The target is a four helix bundle protein from Candidatus Gottesmanbacteria.

Target sequence: MSTFHDDKLWQEAYTAVLDLCELPDDNEVLVRAKKLGLKTLTTIADGVSRRDRRERDNKLRDAMGLIAGLRSLLSVAWAQEALDDDTFGKLDDAYESLANKLPR

Starting minibinder sequence: MSEKYLEKAKKKLEEMFANGEVSILDILIPIQSVIEEMKREAKKRGISLEEFREELKGFLKGVFEVLEELMKS

Structure prediction before any mutation:
Amino acid sequence: MSTFHDDKLWQEAYTAVLDLCELPDDNEVLVRAKKLGLKTLTTIADGVSRRDRRERDNKLRDAMGLIAGLRSLLSVAWAQEALDDDTFGKLDDAYESLANKLPR
Amino acid sequence: MSEKYLEKAKKKLEEMFANGEVSILDILIPIQSVIEEMKREAKKRGISLEEFREELKGFLKGVFEVLEELMKS
């Protein structure tokens, strides 16, 4: 068993959250999105560290909910023109890709 | 576009609030599901990014109005 740092899901979440955390701190919607992104990362780290397959999948499903929440907040910010098209597109695509690799 | 999706979201939200107390994350999850449906239709119809943003803005405005009514605070 490798550490969660070697896990591909975690690494993808880590890369995404680095980009997410570059967003400004002076917009409450974006601050909330960043918090969900960090929680997504730690939830994936927890899930991939579990030896029990069912517990792993339950944690990874929790991460799916966090991703859905943060993506909706990014959409709110984008609709309010607090995010430009390129930044929104990059972040939304990254988290969509991550979500597609999580268990249903 | 946005009106049919708003009605779908409204039904989901009404069912959630009828079943008890609702957290903010519990609200955002079904909203994202509807946004993804809107995105798929927009891509299928070839709607420009700017036009989709306007549709999304209208949808979100409607969702917030429904949420205000459901919360009554």
């Amino acid at each position: 068993m490798s550490t969660f740092h070697d896990d591909k899901l975690w690494q993808e979440a880590y890369t995404a959250v680095l980009d997410l955390c570059e967003l400004p701190d002076d917009n409450e919607v974006l601050v909330r999105a960043k918090k969900l992104g960090l929680k997504t990362l730690t939830t994936i780290a927890d899930g991939v560290s579990r030896r029990d397959r069912r517990e792993r999948d339950n944690k990874l499903r929790d991460a799916m909910g966090l991703i859905a929440g943060l993506r909706s907040l990014l959409s709110v910010a984008w609709a309010q023109e607090a995010l430009d098209d390129d930044t929104f597109g990059k972040l939304d695509d990254a988290y969509e890709s991550l979500a597609n690799k999580l268990p249903r | 576009m946005s009106e049919k999706y708003l009605e779908k979201a409204k039904k989901k939200l009404e069912e959630m609030f009828a079943n008890g107390e609702v957290s903010i994350l519990d609200i955002l999850i079904p909203i994202q599901s509807v946004i993804e449906e809107m995105k798929r239709e927009a891509k299928k119809r070839g709607i420009s990014l700017e036009e989709f943003r306007e549709e999304l803005k209208g949808f979100l405005k409607g969702v917030f109005e429904v949420l205000e009514e459901l919360m009554k605070s």

Nothing here is measured in a lab: the structures are predicted, and each effect is judged by a computed score for the interface.

What happens with I29Y, at a binder isoleucine in helix 2 that rests against target G65? The variant is far inferior by the score to the starting design, which remains the reference, the best design so far and the basis of each new step. The binder can no longer be placed reliably. Glycine lets a neighboring helix come very close, so a tyrosine ring is probably too bulky here.

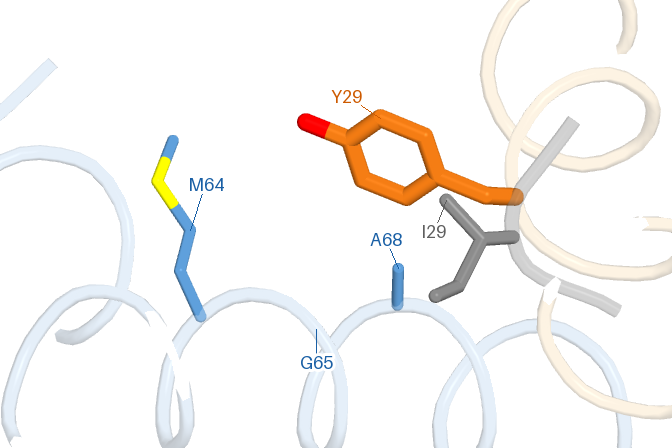
I29Y near target M64, G65 and A68, with the old side chain gray, the new one orange and target residues blue. Here and below, any dashes link polar atoms that lie close in one sampled model; the text goes by what most predictions agree on, which may be fewer bonds.

How about K39H+K57V, when binder K39 forms salt bridges with target D92 and E96 beside the positive R71, and binder K57 grazes target A79 and E81? The pair is predicted to destabilize the complex greatly, and no trustworthy arrangement emerges. Mostly neutral histidine would replace those bridges poorly, although either substitution could be responsible.

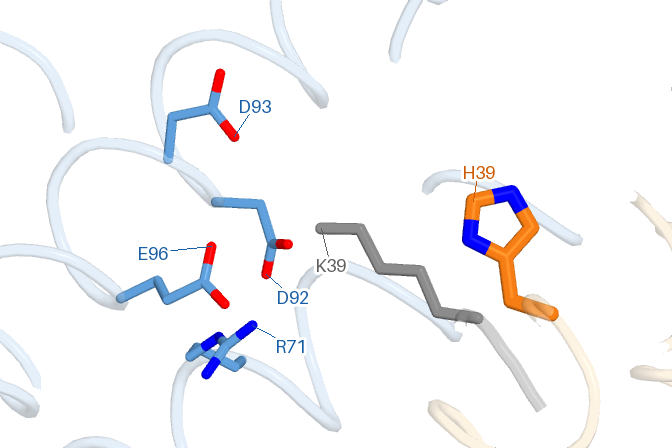
K39H with target R71, D92, D93 and E96.

Binder Q32 lies against target A68, R71 and S72 and hydrogen bonds to the S72 backbone, while binder I35 brushes target S75 and binder L49 meets target W78 and D85. What does Q32I+I35Y+L49K do? By the score it is far inferior. The binding geometry is uncertain, but isoleucine cannot supply glutamine's side-chain hydrogen bond, which is one of several possible costs.

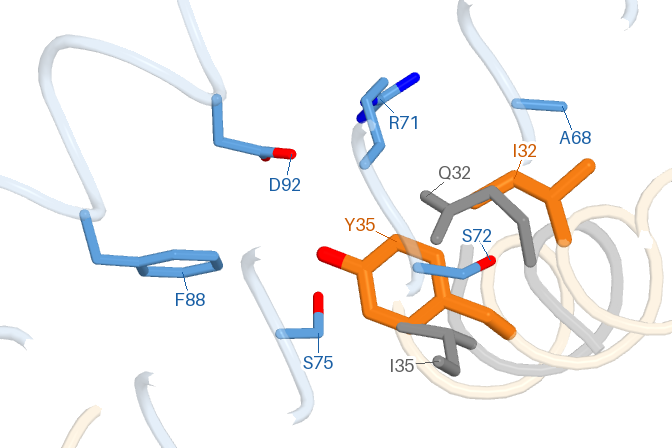
Q32I and I35Y with target A68, R71, S72, S75, F88 and D92.

And Q32R+R53Y+K57M, which changes that same glutamine, the lightly engaged K57, and a helix 3 arginine that leans on target W78 and pairs with D85? A large destabilization is predicted, with no dependable placement of the binder. Plausibly, a new positive charge near target R71 and the loss of the bridge to D85 both hurt.

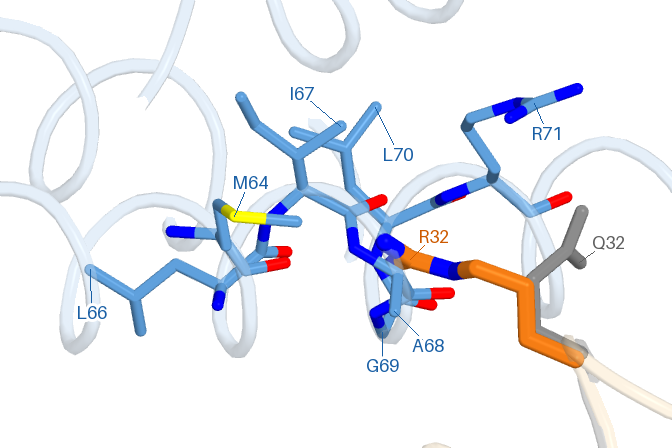
Q32R, overlaid on the earlier design's pose, with target M64, L66, I67, A68, G69, L70 and R71.

What should we expect of I35Y+L60G, given binder I35's faint contact with target S75 and binder L60's contact with target V76? This step is far inferior by the score, and its contacts cannot be read with confidence. Glycine removes a hydrophobic side chain and tends to weaken helices, though the larger tyrosine may also interfere.

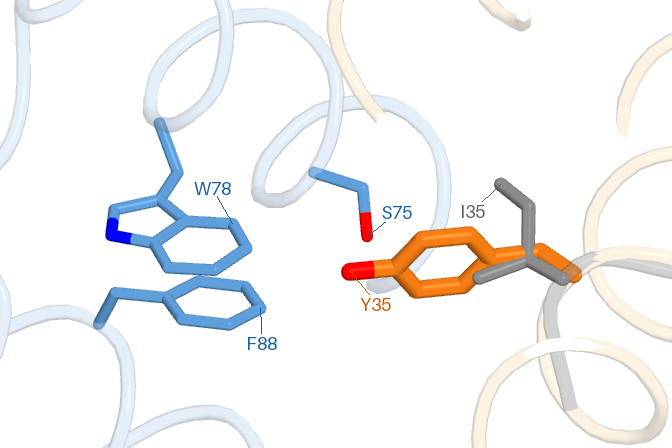
I35Y, superimposed on the earlier design's pose, with target S75, W78 and F88.

Binder I24, on helix 2, only just reaches target R32. How does I24E fare? It is predicted to stabilize the complex and is carried into the new reference. The glutamate forms a salt bridge with target R32. Since nothing else is substituted, the gain belongs to this position, probably because an underused hydrophobic side chain gives way to a complementary charge.

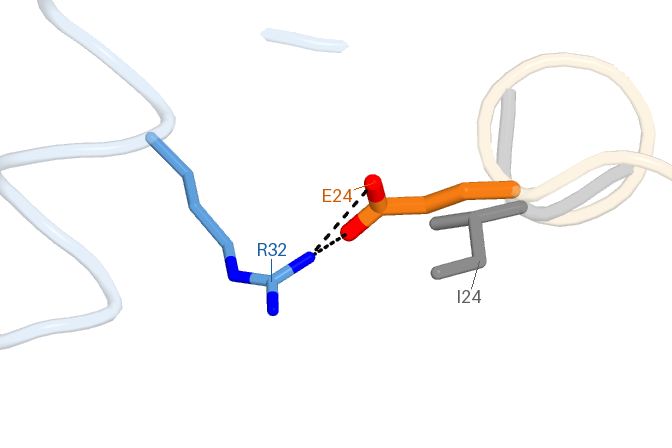
I24E beside target R32.

What follows from I29V+L49A+L60A, which shortens the binder side chains touching target G65, the W78 and D85 pair, and V76, respectively? The result is far inferior to the reference by the score. Binder V29 still meets target G65, but A49 has no lasting partner and A60 merely skims target A79. Lost hydrophobic contact along helix 3 is the likely cost, though the three effects are not separated.

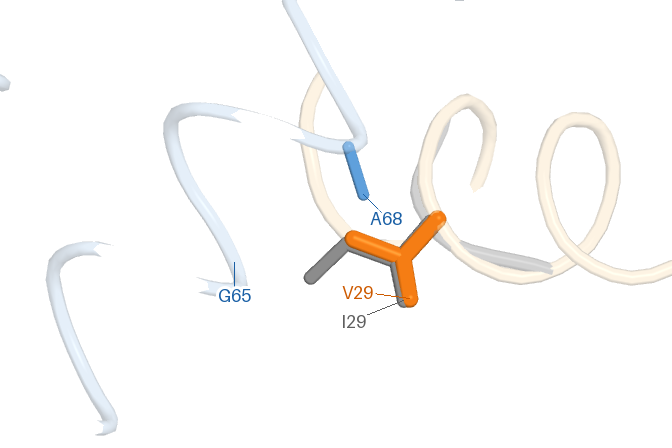
I29V with target G65 and A68.

What if K39W alone replaces the binder lysine that bridges to target D92 and E96 near R71? This is predicted to destabilize the complex. Tryptophan finds no consistent contact, although binder L56 gains one with target A79. The lysine's salt bridges appear to be worth more than any relief from repulsion by R71.

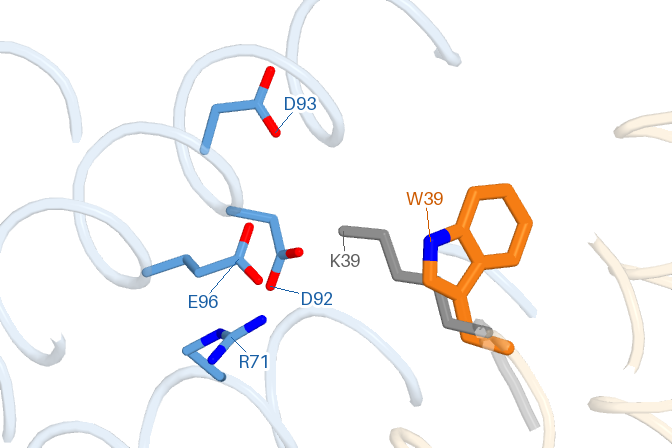
K39W with target R71, D92, D93 and E96.

Binder L25 sits against target L66, binder I31 has no regular partner on the target, and binder L49 touches target W78 and D85. Where does L25F+I31N+L49F lead? It is far inferior by the score, and the prediction settles on no convincing complex. The rings may fit poorly where leucines sat, or asparagine may unsettle helix 2.

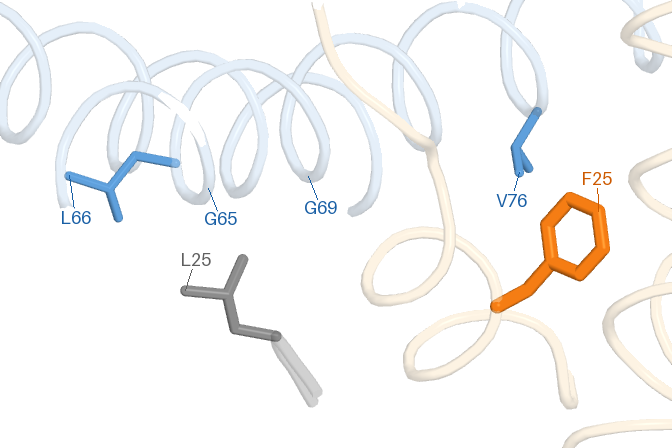
L25F, laid over the earlier design's pose, with target G65, L66, G69 and V76.

How does L49I+R53K compare, when both of these helix 3 residues touch target W78 and D85, the arginine reaching D85 through a salt bridge? The pair is superior by the score, and both substitutions join E24 in the reference. Binder I49 preserves the leucine's contacts, while K53 stays against target W78 and now bridges to E81 as well as D85. The added charge pairing may explain the gain, but neither substitution is tested alone.

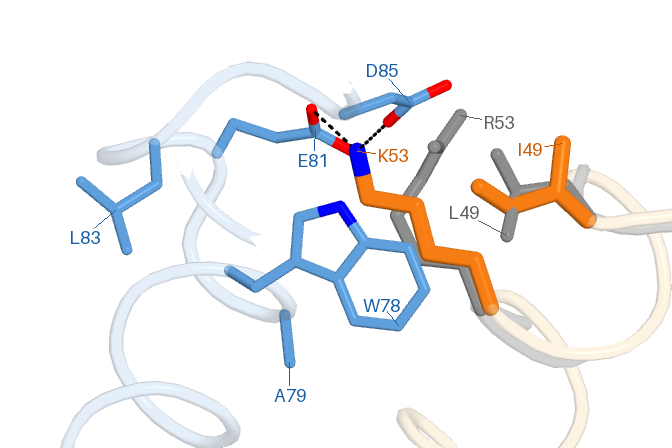
R53K and L49I with target W78, A79, E81, L83 and D85.

What about L25M+I49R+L60F, at the binder positions that contact target L66, the W78 and D85 pair, and V76, respectively? The step is predicted to destabilize the complex. All three keep their partners, and M25 adds target L36 and G69, R49 a salt bridge to target D86, and F60 target S75 and A79. Binder L28 and Q32 gain hydrogen bonds to target S72, though Q32 loses its packing there. These contacts do not explain the result, and they show that more contact need not mean a better prediction.

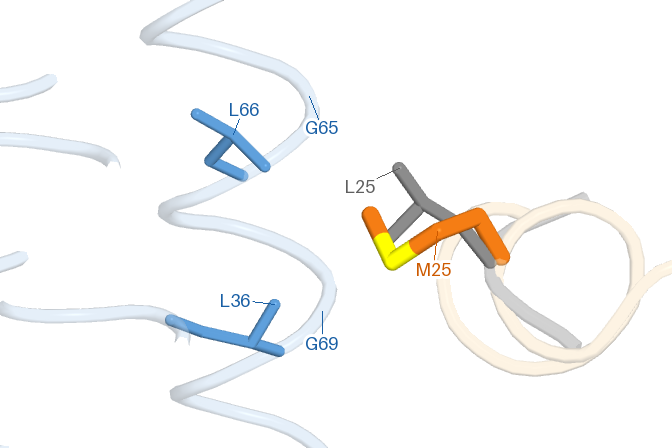
L25M with target L36, L66, G69 and G65.

Binder Q32 nestles among target A68, R71 and S72, binder I35 is at the edge of target S75, and binder F52 rests on target W78. What comes of Q32E+I35Q+F52W? By the score it falls far below the reference, with no reliable structure to inspect. Glutamate might attract target R71, but it cannot donate glutamine's hydrogen bond, and the larger ring may crowd W78.

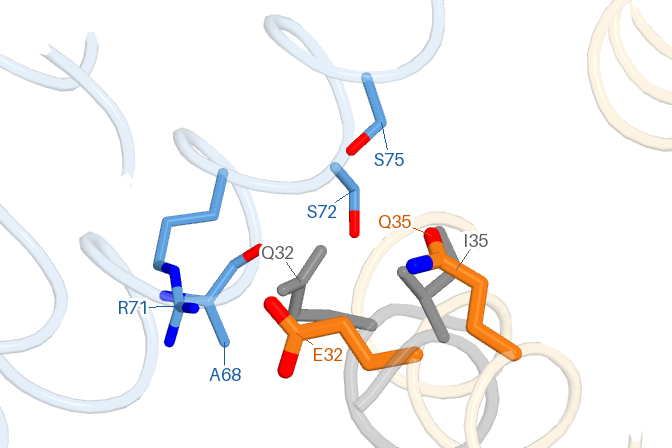
Q32E and I35Q with target A68, R71, S72 and S75.

What is the effect of L25H, at the binder leucine lying against target L66? It is predicted to destabilize the complex severely. Histidine still touches L66 and even hydrogen bonds to the backbone of target G65. A reasonable inference is that this bond does not repay the cost of taking a polar ring out of water and setting it against a hydrophobic surface.

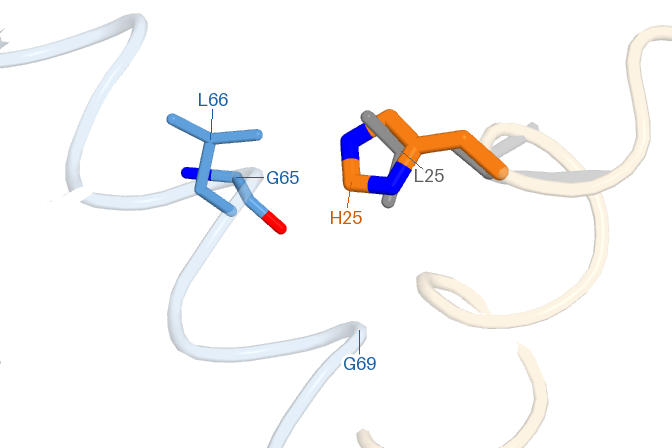
L25H with target G65, L66 and G69.

How does I29Y+Q32Y+L56V turn out, with binder I29 on target G65, binder Q32 on target A68, R71 and S72, and binder L56 on target W78? It is far inferior by the score. Y29 meets target A68 instead of G65. Y32 keeps A68 and R71 but loses the glutamine's packing on S72 and its bond to that residue's backbone, although the binder backbone at 28 and 32 now bonds to S72. V56 retains W78. Since I29Y is also damaging alone, crowding along helix 2 is a likely contributor.

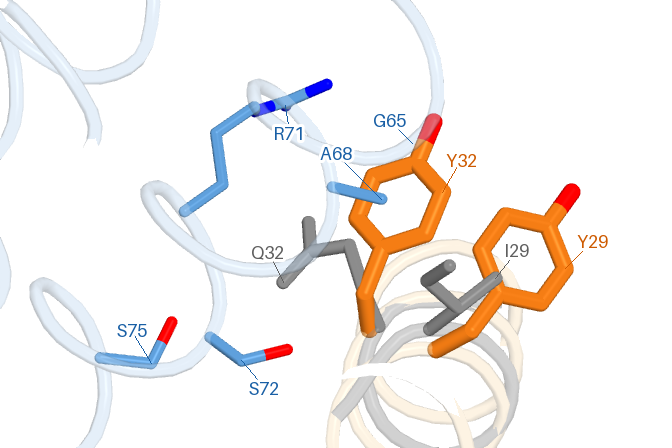
Q32Y and I29Y with target G65, A68, R71, S72 and S75.

Binder I29 covers target G65, binder E36 pairs with target R71 near the acidic D92 and E96, and binder K53 engages target W78, E81 and D85. What does I29T+E36D+K53N bring? The prediction is a strong destabilization, and the binder's position is left unresolved. Asparagine cannot keep the lysine's salt bridges, and threonine makes a close contact more polar, so either could contribute.

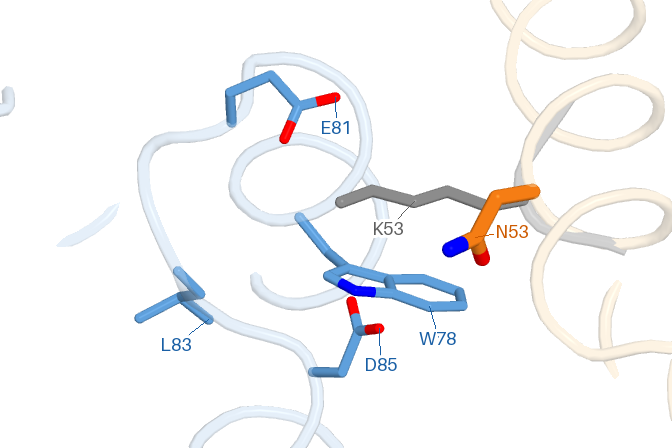
K53N, overlaid on the earlier design's pose, with target W78, E81, L83 and D85.

What of L28H+Q32F+K53F, when binder L28 fits against target G69, S72 and L73, binder Q32 bonds to the S72 backbone, and binder K53 bridges to target E81 and D85? This variant is far inferior by the score and yields no credible binding arrangement. Rings at 28 and 32 may be hard to accommodate so near the target helix, and phenylalanine can replace neither the hydrogen bond nor the salt bridges.

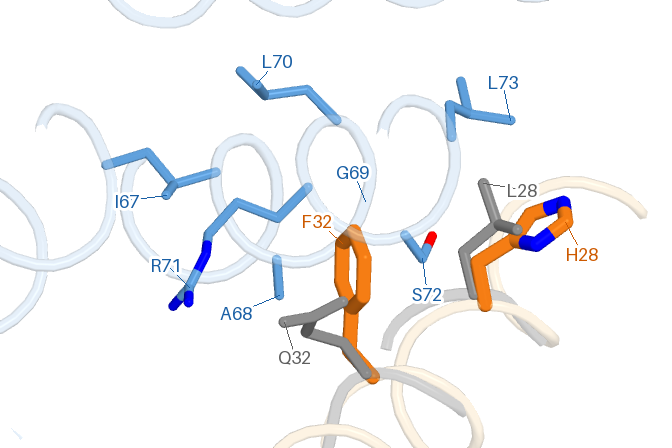
Q32F and L28H, superimposed on the earlier design's pose, with target I67, A68, G69, L70, R71, S72 and L73.

Binder K8, on helix 1, makes no sustained target contact, binder E36 pairs with target R71 near D92 and E96, and binder F64 touches target V76. How does K8I+E36D+F64E fare? It is predicted to stabilize the complex and becomes the reference. Neither I8 nor E64 holds a target contact. The shorter D36 keeps the bridge to R71 and stays near E96 but no longer near D92, which may ease repulsion. Binder L28 and Q32 also gain hydrogen bonds to target S72, though these appear in an inferior variant too. No single substitution can be given the credit.

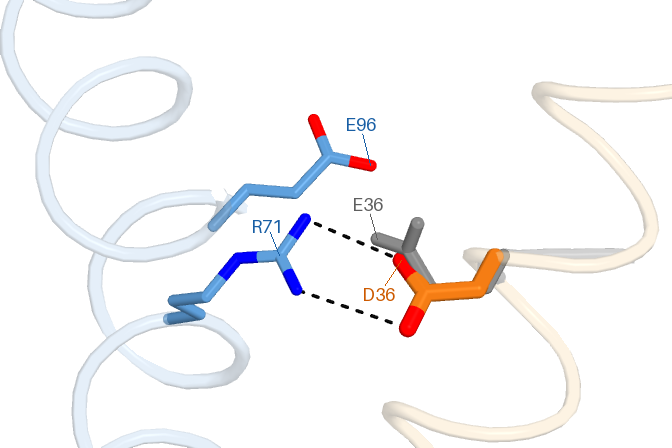
E36D with target R71 and E96.

The best design overall therefore carries K8I+I24E+E36D+L49I+R53K+F64E. It is far superior to the start by the score, and its interface is predicted with confidence.

Final sequence: MSEKYLEIAKKKLEEMFANGEVSELDILIPIQSVIDEMKREAKKRGISIEEFKEELKGFLKGVEEVLEELMKS

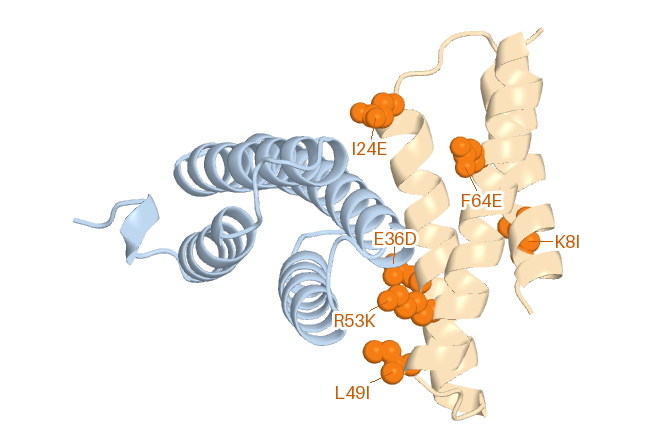
The whole final complex, with the target pale blue, the binder pale orange and side chains that differ from the start shown as orange spheres.

What, then, does this target want from a binder? Along binder helix 2, the predictions favor aliphatic side chains of moderate size, L25, L28 and I29, against the target stretch formed by G65, L66, A68, G69 and L73. Beside them they favor glutamine at 32, hydrogen bonded to target S72. Every step replacing it is far inferior, although none changes it alone.

Around this center, the predictions favor complementary charges: binder E24 for target R32, an acid at binder 36 for target R71, binder K39 for target D92, D93 and E96, and binder K53 for target E81 and D85, with binder K57 also reaching E81. On helix 3, hydrophobic I49, F52 and L56 gather around target W78, and L60 covers target V76. The phenylalanine at binder 64 appears dispensable, at least alongside the accompanying substitutions.

The clearest things to avoid, each predicted from a single substitution, are a bulky ring at binder 29, a polar ring at 25 and an uncharged aromatic in place of lysine 39. Combined steps also caution against trimming positions 49 and 60 or removing the positive charge at 53. Overall, the predictions favor keeping the snug hydrophobic center and refining the charge pairs around it.